Researcher: The target is peptide methionine sulfoxide reductase MsrB: MSRDEPRFDPERDEEWRSRLTPLQYHVTREGGTERPGTGSLNMEDRDGDYFCICCGNLLFTSQMKYDSGCGWPAFHTEHPEAGIRRLEDTSHGMVRVEVRCKDCDAHLGHVFDDGPLSLGGERYCINSASLDFVPEASQ

The starting nanobody, numbered sequentially along its chain, is: EVKLVESGGGLVQPGGSLRLSCAASGSFFYFYIHGWYRQTPGKQRDLVADIEMAGYDGYGDSVKGRFTISRDNTKNTVYLQMNSLKPEDTAVYYCYGVGLNFKIYWGQGTQVTVSS

Backbone model:
């Protein structure tokens, strides 16, 4: 009982396959990356919260989002209770850090250390397809 | 540092064809996404086509069925075959790449002009 990794759950996977769009499933369950500039949340600037599209875990708030000039939603930190898992990947001669949802193991994106120093120096580069945005006005 | 080098631009008649190429040079580097945008003066850059490391490709709506992107994995090079060219395809074509760090790299651009 020492393993930290989430286990595959066929009933959860069946629910995701039936509910998620093909792109959402590809990104979150197959480790895909949406095309730069195509994500629906790239330019999202309303106040609100960003949840995991697979399981509803609260991951980011609008105050954590910033314009990094890249083609994906960028956040400088995660919600304190998000518990986002970090997985180091040294393939391809580069150290990358994948980030995943703690509850359902959804692939979210990557975190890098080239973010604004005044905000902590990190850049969470996150697929729109992994997020469900709920505006503050609708809550 | 990675540099993107475009070639193959030029002047062509409507209905004609061109083949663009874009090679990464100056270092051994893998692109997560590698492809092409184009720009006419006073307008935003528009996606033309790109291809992911896993081989999935995508096209802008105005070029689907006429343009084909391909990649030579051994040369870290992408090619854009442009068929049935129209005057509205006239633009500066920019090679771009998205590195594994999800930063975007741009080439210097090559002019494509479609005119009778």
């Amino acid at each position: 009982m020492s393993r930290d990794e989430p286990r595959f759950d066929p009933e959860r996977d069946e629910e995701w396959r039936s509910r998620l769009t093909p792109l959402q499933y590809h990104v979150t369950r197959e480790g895909g990356t949406e095309r730069p500039g195509t994500g629906s949340l790239n330019m999202e600037d309303r106040d609100g919260d960003y949840f995991c599209i697979c399981c509803g875990n609260l991951l980011f708030t609008s105050q954590m989002k910033y314009d990094s000039g890249c083609g994906w939603p960028a956040f400088h930190t995660e919600h304190p209770e998000a518990g986002i898992r970090r997985l180091e990947d040294t393939s391809h001669g580069m150290v990358r850090v994948e980030v995943r949802c703690k509850d359902c193991d959804a692939h979210l994106g990557h975190v890098f250390d080239d973010g604004p120093l005044s905000l902590g120096g990190e850049r969470y580069c996150i697929n729109s397809a992994s997020l469900d945005f709920v505006p503050e006005a609708s809550q | 540092e990675v540099k993107l080098v475009e070639s193959g631009g030029g002047l062509v008649q409507p209905g004609g064809s061109l083949r663009l190429s874009c090679a990464a040079s100056g270092s051994f580097f893998y692109f997560y996404i590698h492809g092409w945008y184009r720009q006419t003066p006073g307008k935003q850059r528009d996606l033309v086509a790109d291809i992911e490391m896993a081989g999935y490709d995508g096209y802008g709506d105005s070029v689907k069925g006429r343009f084909t992107i391909s990649r030579d994995n051994t040369k870290n090079t992408v090619y854009l075959q442009m068929n049935s060219l129209k005057p509205e395809d006239t633009a500066v074509y920019y090679c771009y790449g998205v590195g594994l760090n999800f930063k975007i790299y741009w080439g210097q651009g090559t002019q494509v002009t479609v005119s009778s």

Modeller: Every structure and effect on binding described here comes from computation, not experiment.

Researcher: True or false: relative to the starting nanobody, Y30H with L100F would favor binding.

Modeller: False; predicted binding is about the same. CDR1 trades a tyrosine for a smaller ring, and CDR3 trades a leucine for an aromatic side chain. Neither design has a reliable placement on the target, so there are no contacts to compare. The starting nanobody remains the current lead.

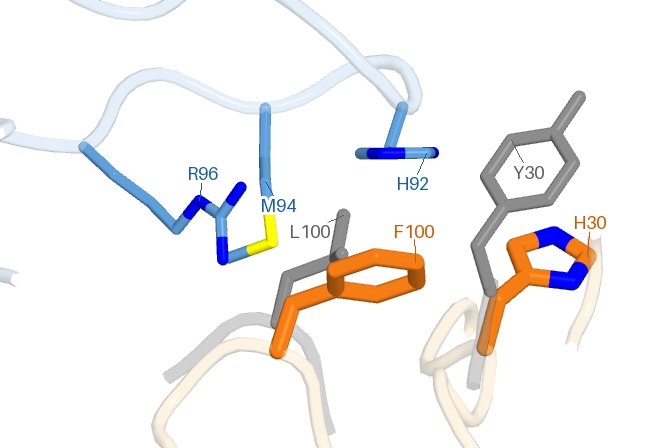
Binder mutations Y30H and L100F, with old side chains in gray, new ones in orange, and target H92, M94 and R96 in blue. Here and below, any dashes link polar atoms that lie close in one sampled model; the discussion ignores those that don't recur across predictions.

Researcher: How would you characterise the impact of Y96F on the bound state?

Modeller: The modelled bound state is destabilised. This CDR3 mutation removes only a hydroxyl, which suggests that the group is useful. With no dependable pose, I cannot say whether it serves the interface or the nanobody's own structure.

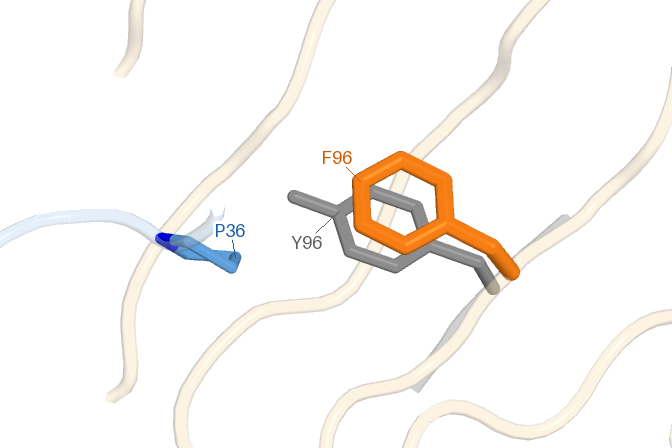
Binder mutation Y96F with target P36.

Researcher: Does Y32K with E52Y give the target a stronger partner than the current lead?

Modeller: No, a weaker one is predicted. CDR1 exchanges a ring for a positive charge, while CDR2 exchanges a negative charge for a ring. The binding geometry is uncertain before and after, and either mutation could be responsible.

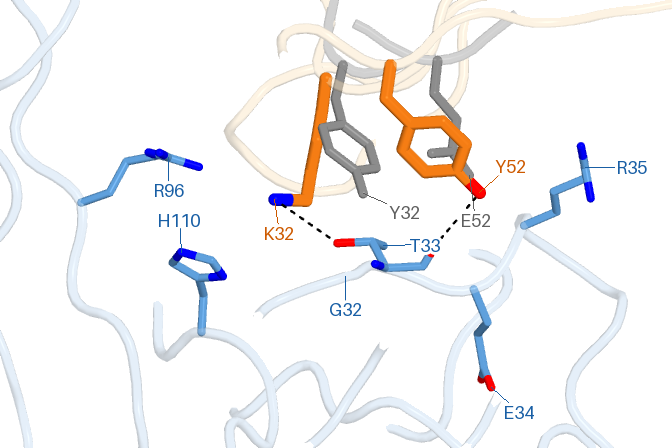
Binder mutations Y32K and E52Y with target G32, T33, E34, R35, R96 and H110.

Researcher: Does binding get worse or better with E52L and N101F?

Modeller: Worse, the predictions suggest. Polar side chains in CDR2 and CDR3 become hydrophobic, which generally pays only if they find a surface to bury against. No trustworthy pose emerges to show whether they do.

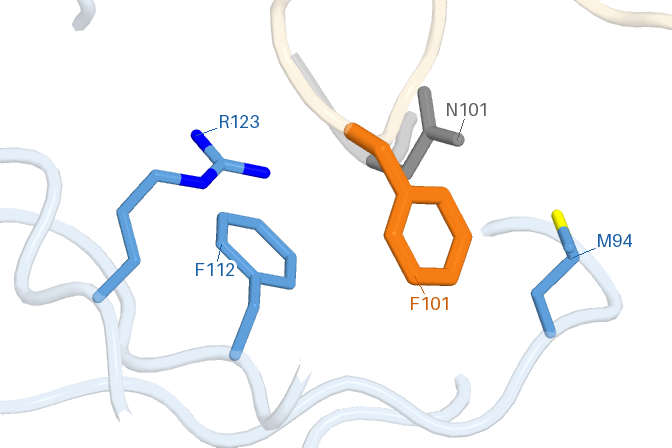
Binder mutation N101F with target M94, F112 and R123.

Researcher: True or false: G58N with L100V would boost the binder's affinity.

Modeller: False; predicted affinity goes down. CDR2 loses a flexible glycine, and CDR3 gets a shorter side chain that branches near the backbone. Either could alter a loop's shape, but there are no reliable contacts to explain the result.

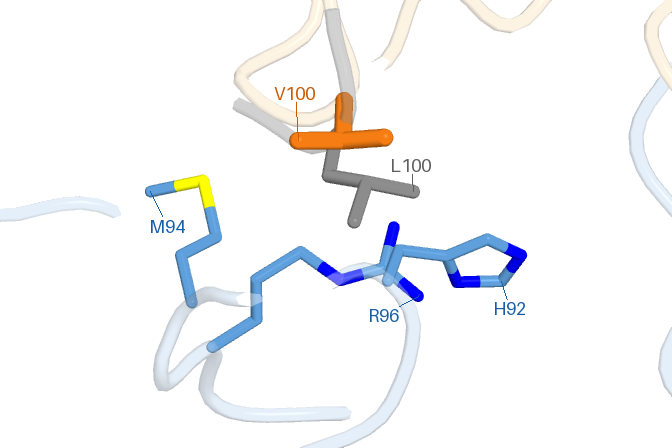
Binder mutation L100V with target H92, M94 and R96.

Researcher: True or false: relative to the current lead, D50N with F102Y would favor binding.

Modeller: False; the pair is expected to disfavor binding. It neutralises an acid in CDR2 and adds a hydroxyl to a CDR3 ring. Both side chains roughly keep their shape, so charge or polarity may matter, though the pose stays unresolved.

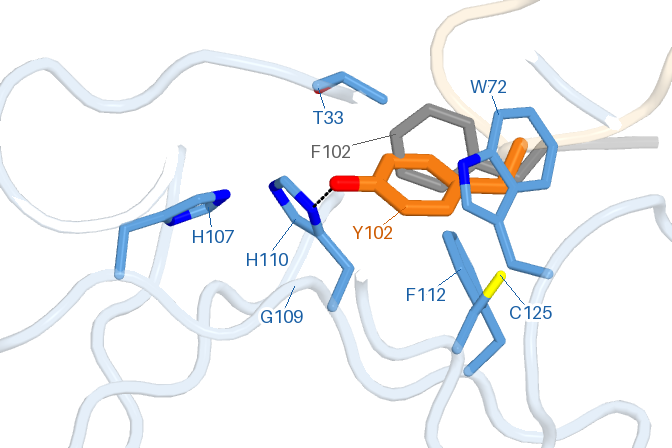
Binder mutation F102Y with target residues including W72, H110, F112 and C125.

Researcher: What do L100F and F102K together do to the bound state?

Modeller: They destabilise it in the model. CDR3 gains a ring at one position and swaps another for lysine. Burying that charge could be costly, but without a settled pose this is conjecture.

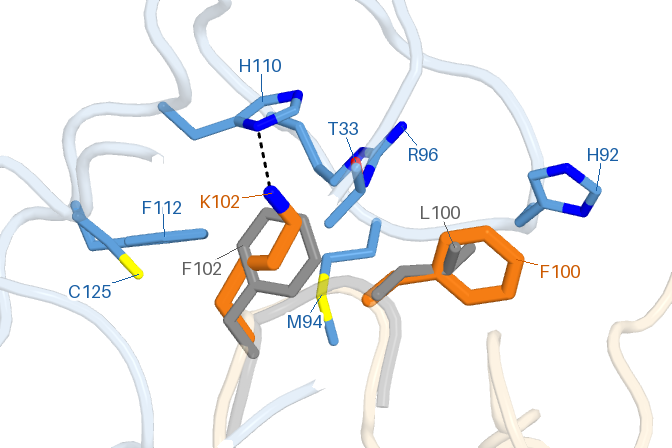
Binder mutations L100F and F102K with target residues including H92, M94, R96 and F112.

Researcher: Would V98F with I104L make the nanobody a stronger partner?

Modeller: No, a roughly equivalent one is predicted. Both CDR3 positions stay hydrophobic, one growing and the other changing its branching. The placement remains uncertain, and I cannot tell two neutral mutations from two that cancel.

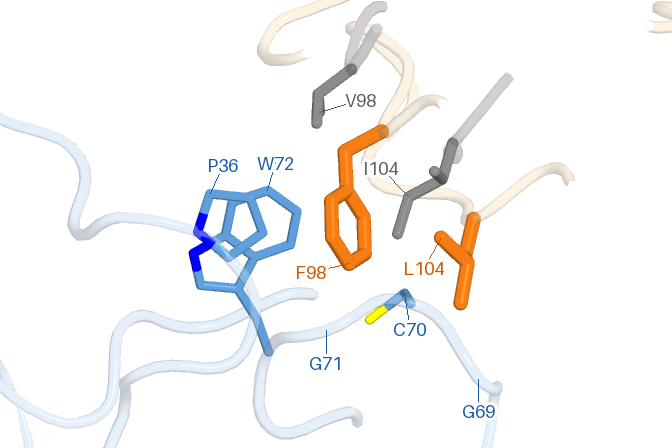
Binder mutations V98F and I104L with target P36, G69, C70, G71 and W72.

Researcher: Is binding worse or better with Y32R alone?

Modeller: Worse, by prediction. Both designs with a positive charge at this CDR1 position fare worse, and here the mutation is isolated. I infer that tyrosine suits the position better, although no dependable contacts show why.

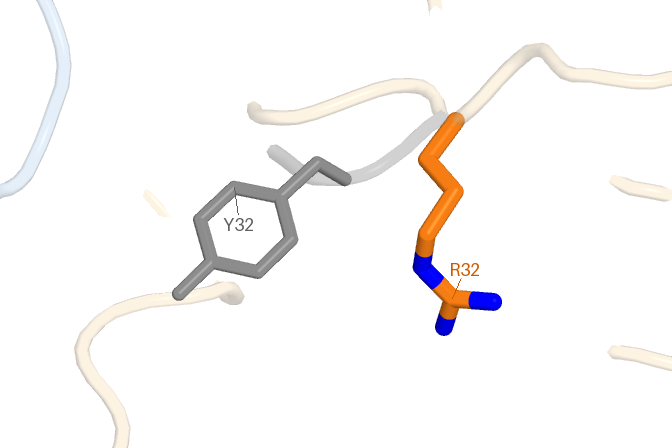
Binder mutation Y32R, with the old binder laid onto the new pose and no target residue near enough to draw.

Researcher: True or false: E52H would raise affinity for the target.

Modeller: False; computed affinity falls. Tyrosine and leucine at this CDR2 position come with other mutations, but histidine lowers it unaccompanied. That hints at a role for the glutamate, which the uncertain poses cannot define. The current lead is still the starting nanobody.

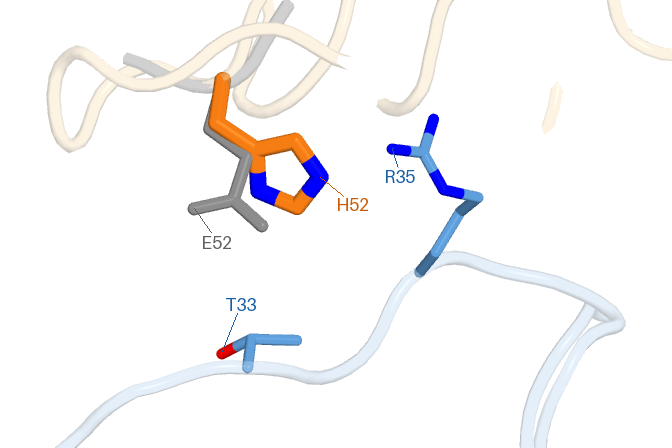
Binder mutation E52H with target T33 and R35.

Researcher: True or false: N101F with F102A would favor binding over the current lead.

Modeller: True, predicted binding improves, and this design becomes the current lead. A credible pose now appears. In CDR3, F101 rests against target F112 and makes a backbone hydrogen bond to target R123, while A102 sits against target W72 and F112.

Those aromatic target residues offer a nonpolar surface, and moving the binder's ring one position earlier, with a small neighbour after it, may let the loop fit there. Neither mutation earns the credit alone, and N101F also appears, alongside E52L, in a design that fares worse.

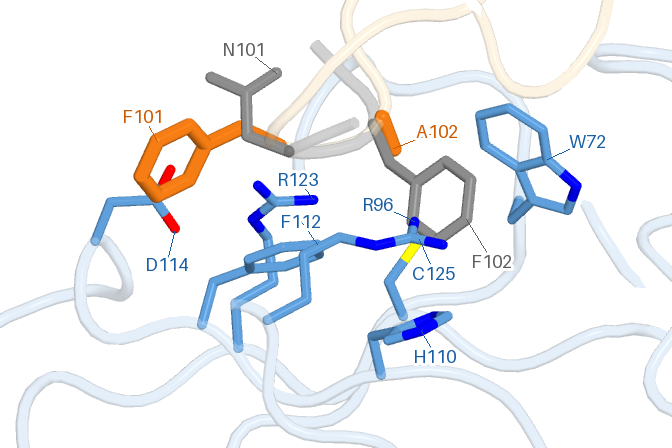
Binder mutations N101F and F102A with target residues including W72, F112 and R123.

Researcher: How do A102K and I104M affect the bound state?

Modeller: The modelled bound state is strongly destabilised. In the current lead, binder A102 touches target W72 and F112, and binder I104 lies against target P36. With both CDR3 residues replaced, there is no longer a reliable pose. A long, charged lysine plausibly fits poorly where a methyl group meets aromatic rings, though the methionine may contribute. Neither mutation is kept.

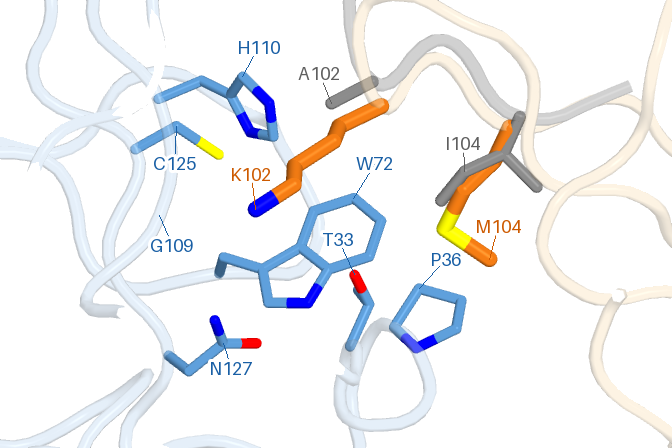
Binder mutations A102K and I104M with target residues including P36, W72, H110 and C125.

Researcher: Does M53H with K103R give the target a stronger partner than the current lead?

Modeller: Yes, a far stronger one is predicted, and both mutations carry forward. In CDR2, M53 leans on target H92, whereas H53 hydrogen bonds to target T33 and the backbone of target G31. CDR3 position 103 makes no persistent target contact as either lysine or arginine.

Elsewhere, binder Y56 gains packing against target L23, while packing is lost between binder Y30 and target M94, and between binder D50 and target R35. Histidine's ring nitrogens suit the polar groups of this target loop, making the new hydrogen bonds the likelier explanation, but no design separates the two mutations.

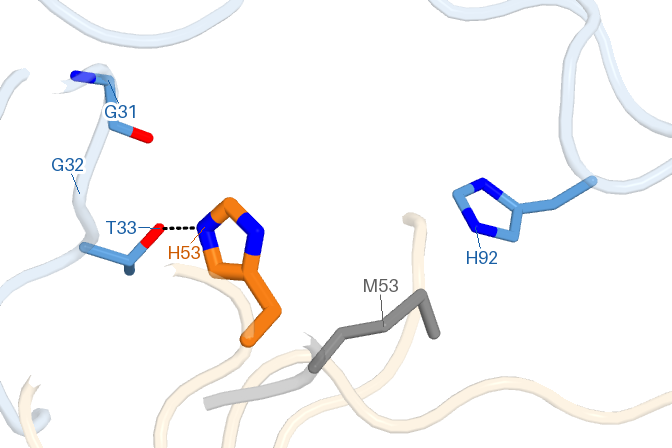
Binder mutation M53H with target G31, G32, T33 and H92.

Researcher: Does binding get worse or better with E52D and Y56L?

Modeller: Far worse, according to the predictions, so the current lead stands. Its E52 packs against and hydrogen bonds to target H26, and also bonds to the backbone of target T33. Its Y56 covers L23 and H26 on a target helix. The mutated CDR2 yields no convincing pose. Aspartate keeps the charge but may lack the reach, and leucine lacks tyrosine's broad, flat face. Either loss could account for the drop.

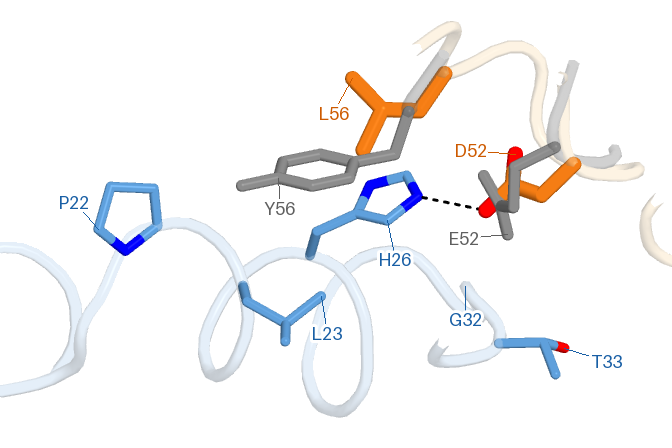
Binder mutations E52D and Y56L with target P22, L23, H26, G32 and T33.

Researcher: True or false: Y30R with D50W would boost affinity.

Modeller: False; predicted affinity drops sharply, and neither is kept. In the current lead, CDR1's Y30 touches target H92, and CDR2's D50 forms a salt bridge with target R35. The new design cannot be placed with confidence. Tryptophan adds bulk and cannot supply the negative charge, a plausible cause, although losing the tyrosine's packing may also matter.

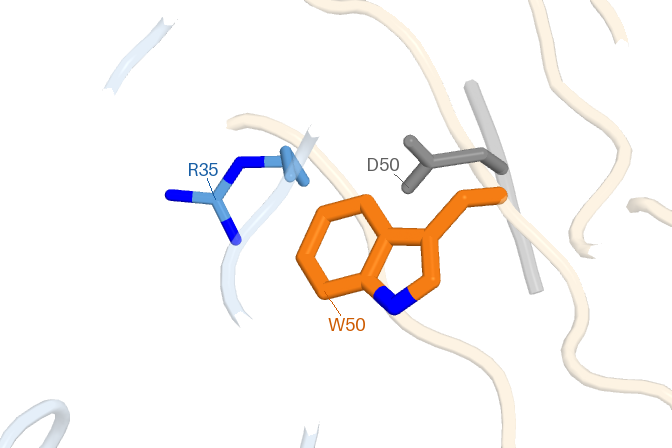
Binder mutation D50W with target R35.

Researcher: True or false: relative to the current lead, L100F alone would favor binding.

Modeller: True, computed binding improves, and the mutation is kept. In CDR3, L100 contacts target M94 and R96, with a backbone hydrogen bond to the latter. F100 loses that bond but keeps both packing partners and also reaches target H92. The wider ring probably covers this surface more fully.

The earlier designs containing L100F show no gain, but each carries a second mutation and lacks a defined pose. Its benefit may therefore depend on the surrounding sequence.

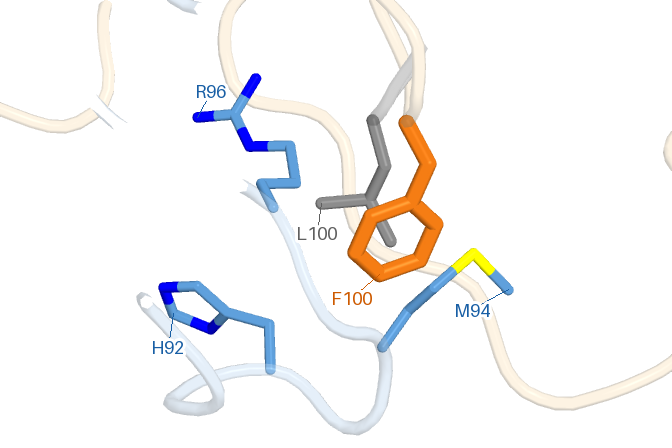
Binder mutation L100F with target H92, M94 and R96.

Researcher: Which design is best overall?

Modeller: The one combining M53H, L100F, N101F, F102A and K103R. It has a confidently modelled interface and is predicted to bind far better than the start. Its sequence is: EVKLVESGGGLVQPGGSLRLSCAASGSFFYFYIHGWYRQTPGKQRDLVADIEHAGYDGYGDSVKGRFTISRDNTKNTVYLQMNSLKPEDTAVYYCYGVGFFARIYWGQGTQVTVSS

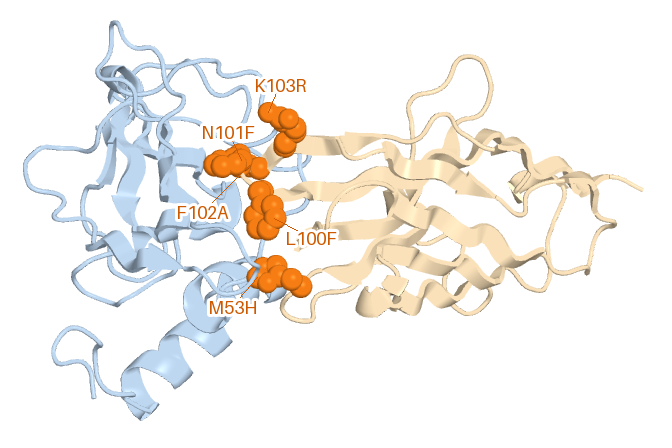
The whole final complex, with the target in pale blue, the binder in pale orange, and side chains that differ from the start as orange spheres.

Researcher: What does this target want from a binder?

Modeller: The predictions favor a hydrophobic CDR3 with its bulk in particular places. Phenylalanine at 100 covers target H92, M94 and R96, another at 101 meets target M94 and F112, and a small alanine at 102 fits against target W72 and F112. Binder Y96, V98 and I104 gather around target P36.

In CDR2, they favor polar partners: an acid at 50 for target R35, glutamate at 52 for target H26 and T33, and histidine at 53 for target T33. Tyrosines extend the interface, with binder Y56 on the target helix, binder Y30 and Y32 against target H92, and the latter tyrosine also hydrogen bonding to target R96.

They argue against arginine at binder position 32, histidine at 52 and removing the hydroxyl at 96. Less certainly, because the evidence comes from paired mutations, they also discourage lysine at 32 or 102, shortening E52, and giving up the acid at 50 or the tyrosine at 56.